# A nanobody against a thiamine-binding protein domain from Nitrospinota

The target was a thiamine-binding protein domain-containing protein from Nitrospinota, and the binder was a nanobody, a single antibody domain that makes most of its contacts through three loops, CDR1 to CDR3. Nothing described here was made or tested in a laboratory: the structures are models, and every statement about binding is a prediction. Residues are numbered sequentially along each chain shown.

Target sequence: MATFNVLIVAEFNGIAEEAEKEVFLRLEEACFERIPTLSRAWEIKLDAPDEAEAKNDAIEKFVNVCRTNPFELRMVVQSGTGLVIRRKKEFEP

Starting nanobody: QVQLQESGGGLVQPGGSLRLSCAASGTGAGIDIMGWYRQAPGKERELVASIPSPSGIKYAESVEGRFTISRDNVKNTLYLQMNSLKPEDTAMYYCRDIERNSWGQGTQVTVSS

A model of the two together, with the target as the first chain:
């Protein structure tokens, strides 16, 4: 067993605005921490025997928490034992 | 269908302790993402603590350091150890299976001198 940081970036195509707010709240309550430098990326810390199990566990949790009225969910998922690097850069006119 | 039954609430003096339990049944493969919520009179229900894994625990700022969430996966039971209780902790406490979006009936905690 090891602790993995799992990054999820997702699209919520066709989700109603009110449903999106509820889903984002439930994601936060389920310990999916929103990455502040992006609008639709989350990180979760999970214990698993390996990286593949950590990713599968995170996907299952995320999908179940996002369940609501019909919409299309698209995701990319990556994991590691290190923290996600976060950057903000403003380019001036 | 997941059914959740809370227990362990009661009346306690400020500075006291209580341990809440939530027995889960109908879970099939067992409990997964669980949480404790509370609702004070006239207020919205708020997350107190959630536990997706042993190392991924989240606490509300107001209870961090005083409350401890834990679980027993063999017994399918969720716990909340509440220490150093304050009058502001007075609320109905609810167990939730966050993943299945199922709620218990609640257990009252009253902190009063």

The starting nanobody sat across a helical stretch of the target around Arg26 to Ala30, the neighboring Cys31, the strand residue Asp47, and a second helix carrying Lys61 and Asn64. In CDR1, the binder's Asp32 formed a salt bridge with target Lys61, although it also lay near the like-charged Asp57, and Ile33 rested against target Ala30 and Lys61. In CDR2, Ser50 hydrogen-bonded to the backbone of target Glu29, Ser55 bonded to Asp47, and Pro52 and Lys58 touched Cys31. In CDR3, Arg96 formed a salt bridge with target Glu29, the backbone of Ile98 bonded to Arg26, and Glu99 met Lys61 and Asn64. Two framework residues, Tyr37 and Leu47, also contacted target Glu29.

1. The first variant carried three CDR2 mutations: Ser53Asp, Ser55Ala and Gly56Asn. Ser53 had brushed target Lys45, Leu46 and Asp47; Ser55 had hydrogen-bonded to Asp47 through both its side chain and its backbone; Gly56 had lain lightly against Cys31 and Lys45. Predicted affinity was essentially unchanged, and the starting design remained the best design so far. Asp53 rested on target Leu46 but close to the like-charged Asp47, Ala55 kept contact with Asp47 without the hydrogen bonds, and Asn56 gained one to the backbone of Lys45. Binder Ile98 also lost its contact with target Ala30. These gains and losses may simply have offset one another.

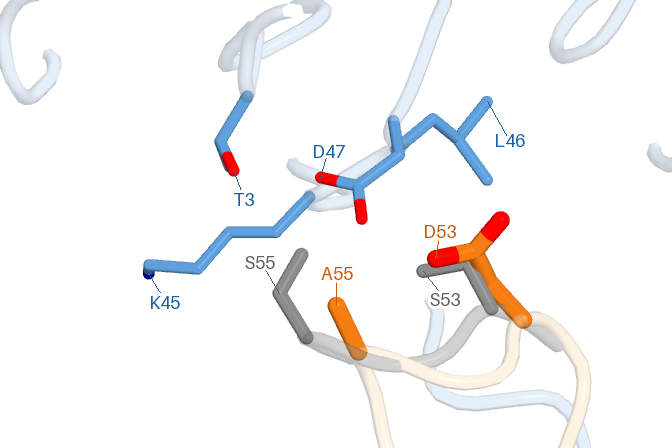
Close-up of Ser53Asp and Ser55Ala, with the old side chains in gray, the new ones in orange, and target residues Thr3, Lys45, Leu46 and Asp47 in blue. In every panel, a dashed line is a polar contact in that particular model; the discussion ignores those that don't recur across predictions.

2. The next variant combined Asp32Trp in CDR1 with Ser50Asp and Ser55Asn in CDR2. Asp32 had supplied the salt bridge to target Lys61, Ser50 the hydrogen bond to the backbone of Glu29, and Ser55 the bonds to Asp47. This triple variant was a poorer predicted binder than the starting design, which was kept. The model gave no reliable placement, so no new contacts can be described. Tryptophan has no negative charge to pair with Lys61, which may have contributed, but the three mutations cannot be separated.

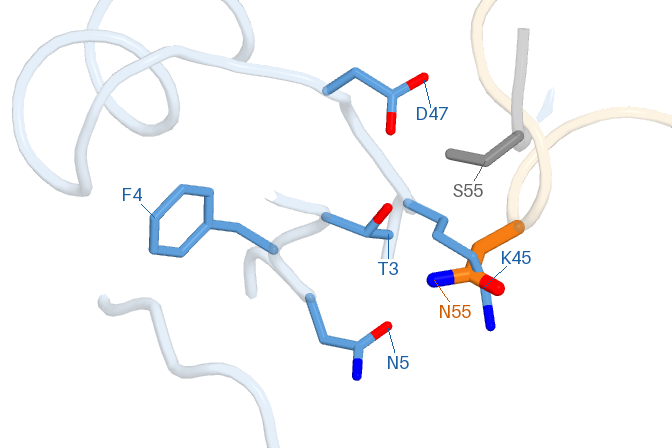
Close-up of Ser55Asn, with the variant laid onto the earlier design's pose, near target residues Thr3, Phe4, Asn5, Lys45 and Asp47.

3. Ser55Arg was then tried alone in CDR2, replacing the small serine that hydrogen-bonded to target Asp47. The variant underperformed the starting design in silico and was not carried forward. Its position on the target was not predicted with confidence. Because a positive charge should in principle suit Asp47, the likelier problem was the much greater size of arginine.

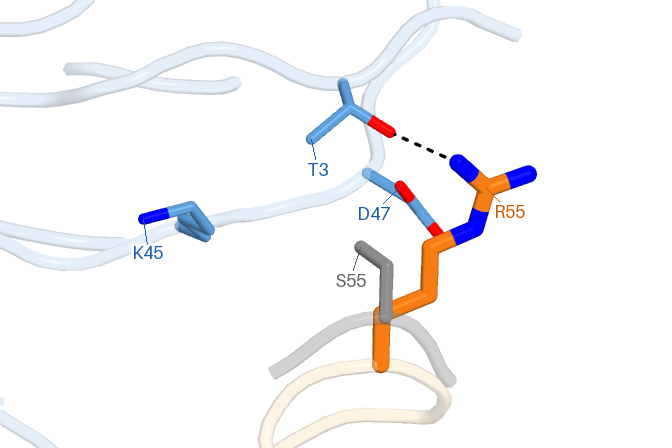
Close-up of Ser55Arg near target residues Thr3, Lys45 and Asp47.

4. Another triple variant joined Ile33Leu in CDR1 to Arg96Leu and Glu99Arg in CDR3. Ile33 had rested against target Ala30 and Lys61. Arg96 had paired with Glu29 while lying near the like-charged Arg26, and Glu99 had contacted Lys61 and Asn64, with a hydrogen bond to the latter and a like charge nearby in Glu60. Predicted affinity fell, leaving the starting design in place. No dependable pose emerged. Leucine at position 96 cannot form the salt bridge with Glu29, a plausible part of the loss, though the result belongs to all three mutations together.

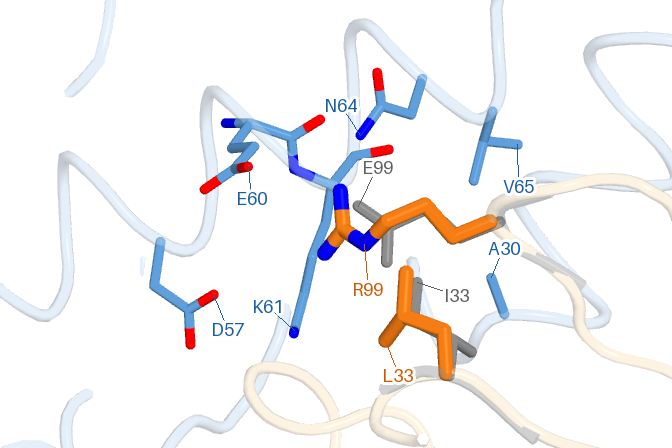
Close-up of Glu99Arg and Ile33Leu, with the variant laid onto the earlier design's pose, near target residues Ala30, Asp57, Glu60, Lys61, Asn64 and Val65.

5. Gly56Tyr placed a large aromatic side chain in CDR2, where glycine had only grazed target Cys31 and Lys45. Compared with the starting design, still the best design so far, this was a poorer predicted binder. The model was too uncertain to show what the tyrosine touched. There may not have been room for so large a side chain at this close point of the interface.

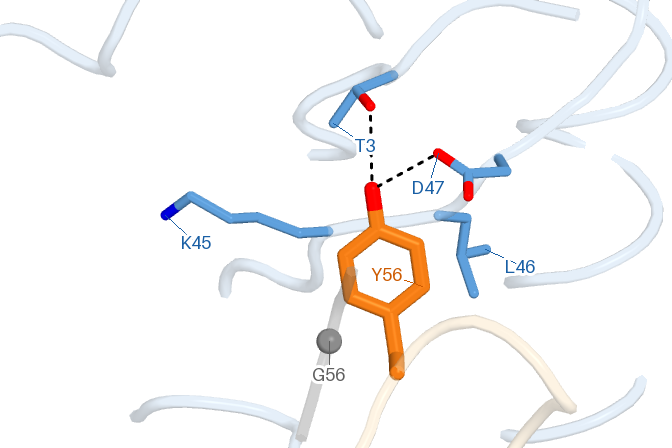
Close-up of Gly56Tyr near target residues Thr3, Lys45, Leu46 and Asp47.

6. Arg96Pro removed the CDR3 arginine that formed a salt bridge with target Glu29 and lay near Arg26. The variant underperformed in silico, and the starting design was retained. With no trustworthy pose, the new contacts are unknown. The likely cost was the lost charge pairing with Glu29, since proline carries no charge.

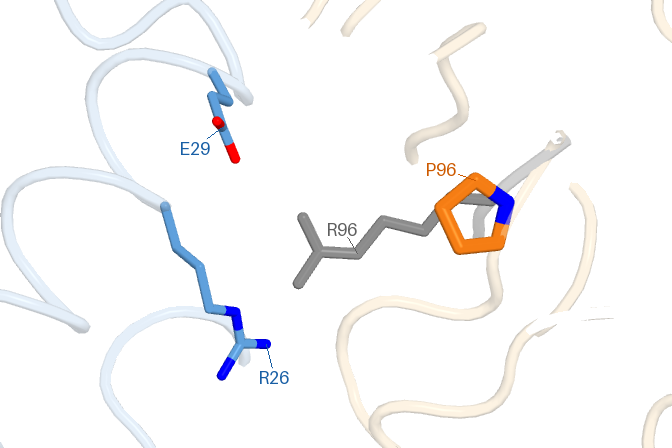
Close-up of Arg96Pro, with the variant laid onto the earlier design's pose, near target residues Arg26 and Glu29.

7. Ile33His changed the CDR1 isoleucine that rested on target Ala30 and the side chain of Lys61. Predicted affinity fell relative to the starting design, and the mutation was dropped. The model did not settle on a placement. A polar histidine was probably a weaker match than a nonpolar side chain for the surface around Ala30.

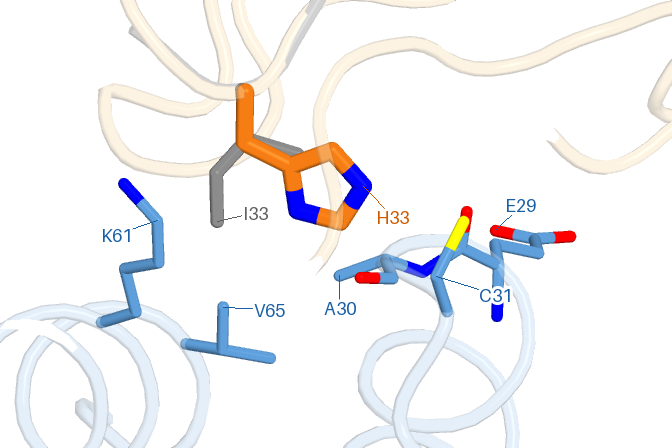
Close-up of Ile33His, with the variant laid onto the earlier design's pose, near target residues Glu29, Ala30, Cys31, Lys61 and Val65.

8. Glu99Ala shortened a CDR3 side chain that had touched target Lys61 and Asn64, hydrogen-bonded to Asn64, and lain near the like-charged Glu60. This variant outperformed the starting design in silico and became the best design so far. Ala99 still touched Asn64, and its backbone now hydrogen-bonded to target Arg26. Elsewhere, binder Lys58 gained a hydrogen bond to the backbone of Glu28. Relief of the repulsion from Glu60 may have helped, although a useful hydrogen bond was lost in exchange.

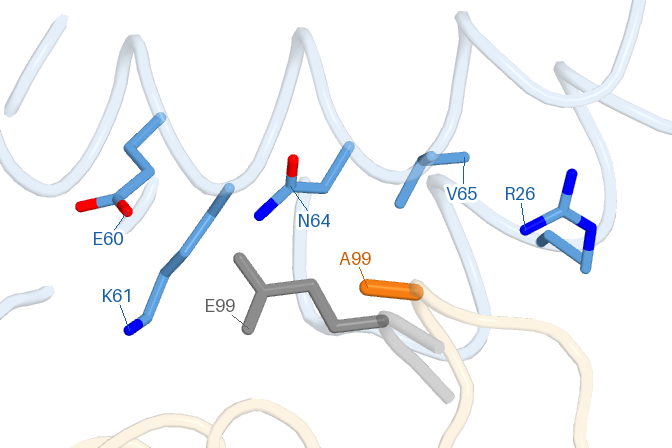
Close-up of Glu99Ala near target residues Arg26, Glu60, Lys61, Asn64 and Val65.

9. Ala99Met revisited the same position, starting from the new best design, in which Ala99 touched target Asn64 and bonded to Arg26 through its backbone. Predicted affinity dropped sharply, so Ala99 stayed. No confident arrangement was available for the methionine. A long, nonpolar side chain may have been poorly suited to surroundings that include Glu60, Lys61 and Asn64.

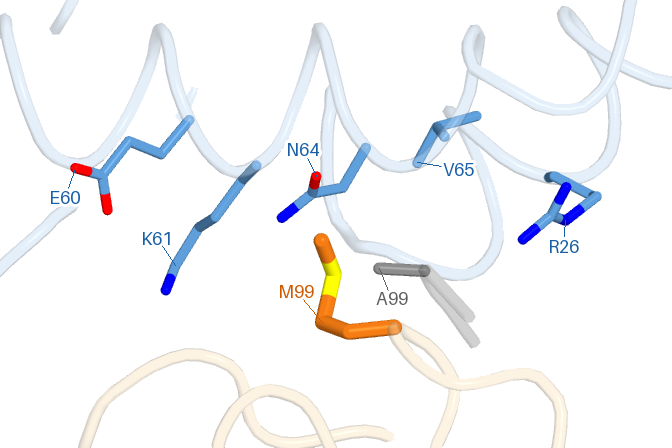
Close-up of Ala99Met near target residues Arg26, Glu60, Lys61, Asn64 and Val65.

10. Three mutations came together here: Ile33Val in CDR1, Pro52Phe in CDR2, and Ala99Glu in CDR3, which restored the original glutamate. Ile33 had contacted target Ala30 and Lys61, Pro52 had touched Cys31 and Ile44, and Ala99 had made the contacts just described. The combination was a better predicted binder than the best design so far and replaced it. Phe52 reached target Cys31, Phe32, Ile44, Leu46, Asp57 and Lys61. Val33 kept both contacts of its predecessor, while Glu99 regained Lys61 and the hydrogen bond to Asn64, kept the backbone bond to Arg26, and again lay near Glu60. Around them, binder Ser53 bonded to Asp47, Pro54 touched Asp47, and Lys58 moved against Glu28, giving up its bond to that residue's backbone; Asp32 no longer lay close to Asp57. The broad nonpolar surface of phenylalanine offers a plausible reason, but the mutations were not tested separately.

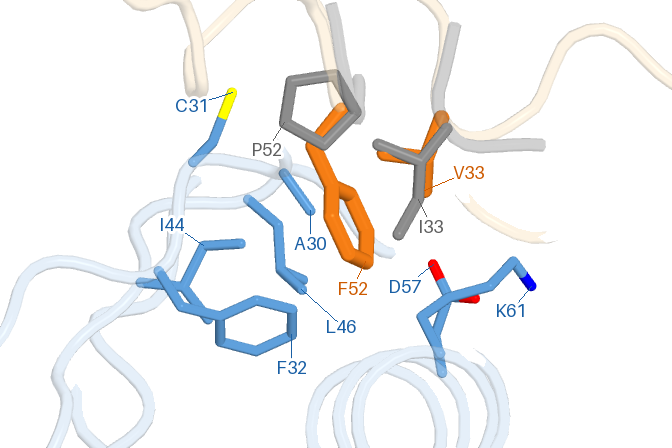
Close-up of Pro52Phe and Ile33Val near target residues Ala30, Cys31, Phe32, Ile44, Leu46, Asp57 and Lys61.

11. Ile57Met altered a CDR2 residue that made only slight contact with target Cys31. The variant matched the best design so far in silico, without displacing it. Met57 kept the same slight contact, while binder Pro54 lost its contact with target Asp47. One nonpolar side chain had replaced another at the edge of the interface, so a small effect was unsurprising.

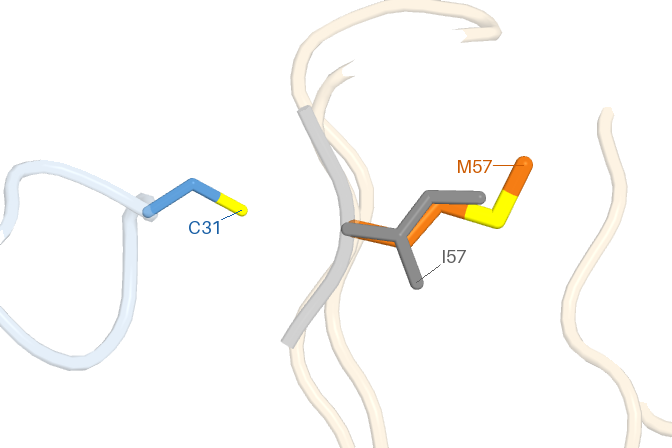
Close-up of Ile57Met near target residue Cys31.

12. Lys58Asn replaced the CDR2 lysine that, in the best design so far, lay against target Glu28 and formed a salt bridge with it. It was a far poorer predicted binder, and Lys58 was retained. The modelled pose was too unsure to interpret. Asparagine is uncharged and cannot replace that salt bridge, which probably accounts for at least part of the loss.

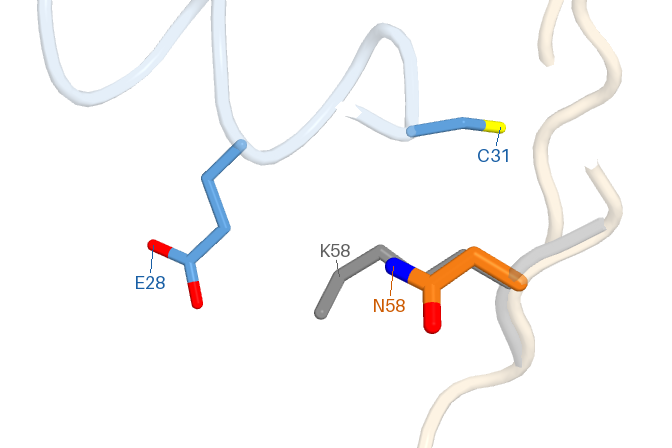
Close-up of Lys58Asn, with the variant laid onto the earlier design's pose, near target residues Glu28 and Cys31.

13. Ser55Lys returned to the CDR2 serine, which now hydrogen-bonded to target Thr3 and Asp47, contacted Lys45, and made a backbone hydrogen bond to Asp47. The variant underperformed the best design so far by a wide margin and was set aside. Lys55 kept only the bond to Thr3. Nearby, Phe52 lost contact with target Asp57, and Ser53 lost both its contact with Leu46 and its bond to the backbone of Asp47. Lys58 did gain a bond to the backbone of Glu28, but Asp32 again lay near the like-charged Asp57. As with Ser55Arg, the new side chain was probably too long for this position.

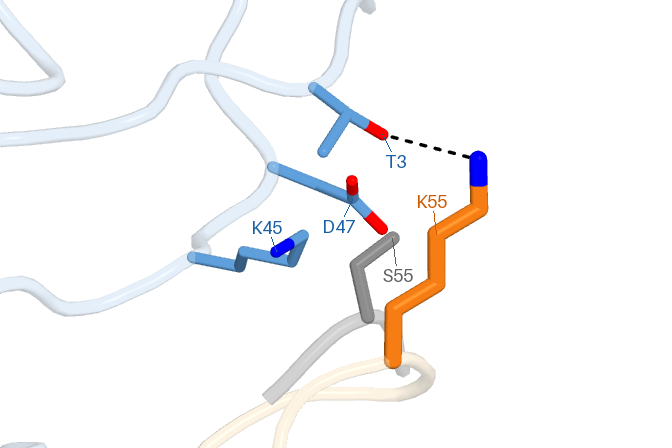
Close-up of Ser55Lys near target residues Thr3, Lys45 and Asp47.

14. Gly56Pro changed the CDR2 glycine whose backbone hydrogen-bonded with the backbone of target Lys45. Predicted affinity rose, and the variant became the best design so far. Pro56 rested against target Cys31 and Ile44 in place of the backbone bond. There were costs as well: Ser53 lost its contact with Leu46 and its bonds to Asp47, and Asp32 once more came near Asp57. The compact, nonpolar proline probably suited Cys31 and Ile44.

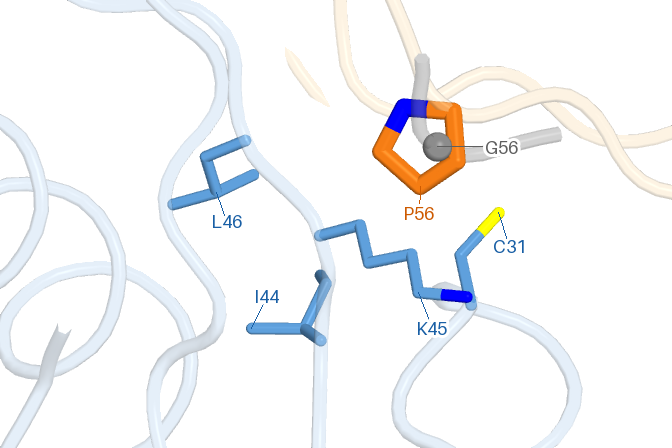
Close-up of Gly56Pro near target residues Cys31, Ile44, Lys45 and Leu46.

15. Arg100Ala trimmed a CDR3 arginine that came only marginally near target Thr68. Predicted affinity nevertheless fell steeply against the best design so far, and Arg100 was kept. The variant had no reliable pose, and the contacts do not explain the size of the loss.

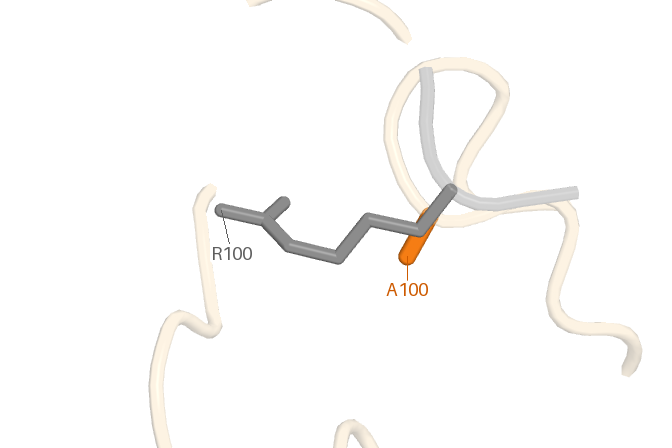
Close-up of Arg100Ala, with the variant laid onto the earlier design's pose and no target residue close enough to be drawn.

16. Phe52Ile tested the CDR2 phenylalanine that spanned target Cys31, Phe32, Ile44, Leu46, Asp57 and Lys61. In silico, this variant fell far short of the best design so far, so Phe52 remained. Ile52 contacted only Leu46 and Lys61. Binder Asp32 also lost its contact with Lys61, and Pro56 its contact with Ile44. Isoleucine is nonpolar too, but it was probably too small to cover the same surface.

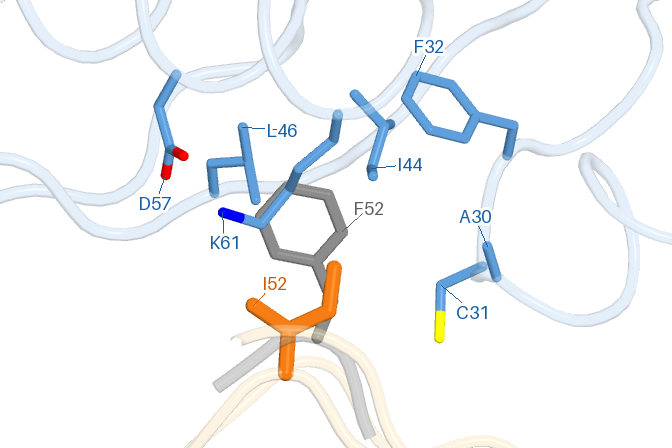
Close-up of Phe52Ile near target residues Ala30, Cys31, Phe32, Ile44, Leu46, Asp57 and Lys61.

17. Ser50Lys and Phe52Tyr in CDR2 were combined with Glu99Lys in CDR3. Ser50 had bonded to the backbone of target Glu29, and Phe52 had made the broad contacts just described. Glu99 had contacted Lys61 and Asn64, with hydrogen bonds to Asn64 and, through its backbone, to Arg26. The triple variant was a much poorer predicted binder, and the best design so far stood. Its pose could not be trusted. Lys99 would have brought a positive charge toward target Lys61, a possible source of repulsion, but no single mutation can be held responsible.

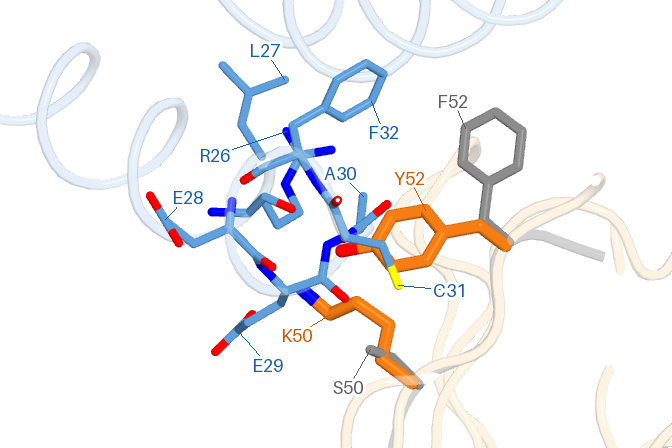
Close-up of Phe52Tyr and Ser50Lys, with the variant laid onto the earlier design's pose, near target residues Arg26, Leu27, Glu28, Glu29, Ala30, Cys31 and Phe32.

18. Val33Arg, Ser50Asn and Arg96Gln were introduced together. Val33 had rested on target Ala30 and Lys61, Ser50 had bonded to the backbone of Glu29, and Arg96 had contacted Arg26 while forming its salt bridge with Glu29. Predicted affinity fell heavily, and none of the three was carried forward. Again, the model offered no firm placement. Uncharged glutamine could not have preserved the salt bridge to Glu29, which may explain some of the loss, though the shares are unknown.

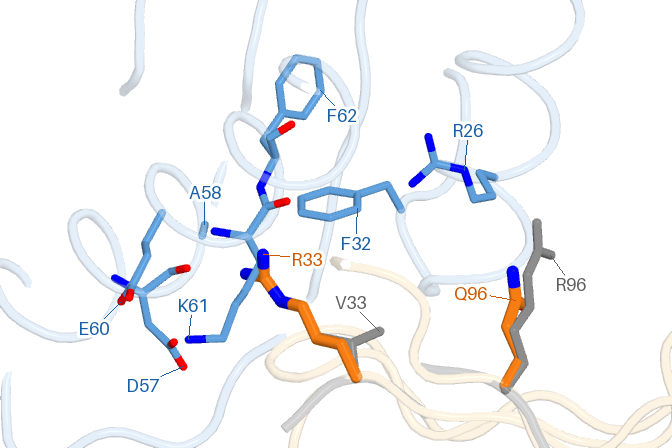
Close-up of Arg96Gln and Val33Arg, with the variant laid onto the earlier design's pose, near target residues Arg26, Phe32, Asp57, Ala58, Glu60, Lys61 and Phe62.

19. Ile98His replaced a CDR3 isoleucine that rested against target Arg26, Glu29 and Ala30 and bonded to Arg26 through its backbone. The variant was a far poorer predicted binder than the best design so far, and Ile98 was kept. No confident pose showed where the histidine went. Exchanging a nonpolar side chain for a polar one beside Ala30 was the probable weakness.

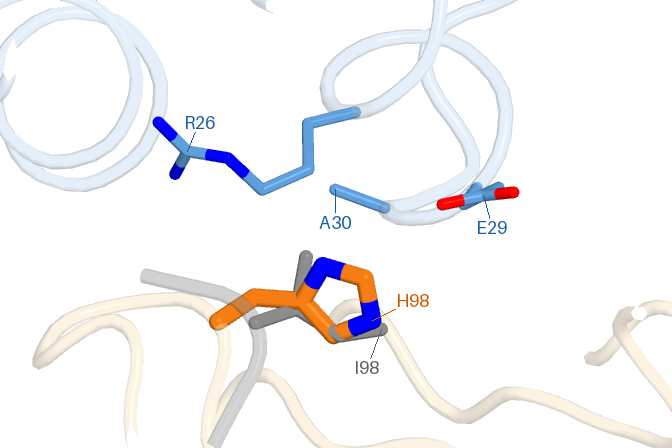
Close-up of Ile98His, with the variant laid onto the earlier design's pose, near target residues Arg26, Glu29 and Ala30.

The best design overall was therefore the one reached with Gly56Pro. It differed from the starting nanobody at three positions, Ile33Val, Pro52Phe and Gly56Pro, and was predicted to bind far better.

Final nanobody: QVQLQESGGGLVQPGGSLRLSCAASGTGAGIDVMGWYRQAPGKERELVASIFSPSPIKYAESVEGRFTISRDNVKNTLYLQMNSLKPEDTAMYYCRDIERNSWGQGTQVTVSS

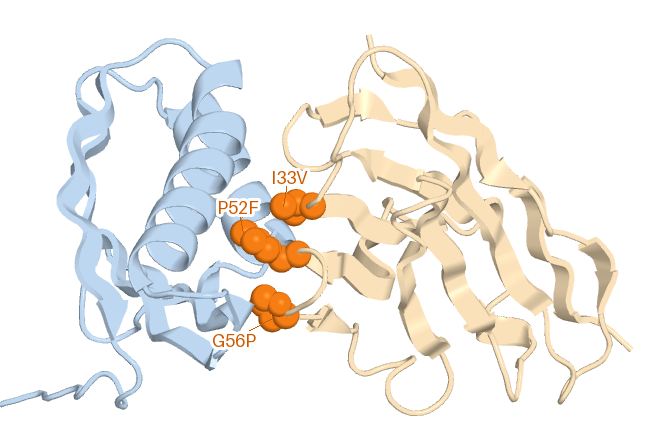
The whole final complex, with the target in pale blue, the binder in pale orange, and the side chains that differ from the start as orange spheres.

What this target wants, as far as the predictions show, is a nonpolar center framed by well-placed charges. At binder position 52, they favor a large aromatic side chain that can cover target Cys31, Phe32, Ile44 and Leu46. Isoleucine was clearly inferior there; tyrosine was tried only in company, so its own effect is unknown. Position 56 favored compact proline over glycine, while tyrosine did poorly. Position 33 appears to need a modest nonpolar residue against Ala30: isoleucine and valine both served, and histidine did not. Position 98 likewise favored isoleucine over histidine.

The charged positions complement the target's own charges. Arg96 faces Glu29, and every variant that lost this arginine fared worse, though only proline was tested alone. Lys58 faces Glu28, and asparagine was a poor substitute. Asp32 pairs with Lys61, but its replacement was tested only alongside other mutations. Position 99 is subtler: alanine and glutamate each appeared in improved designs, methionine did badly, and arginine and lysine appeared only in combinations that failed. A positive charge near Lys61 is therefore best treated with caution.

Position 55, beside Asp47, favors a small residue. Serine served well, alanine was tolerated in combination, and both long, positively charged replacements lost predicted affinity. Ser50 is best left alone for now, since its replacements failed only in groups. Arg100 also seems worth keeping, although its few contacts do not reveal why.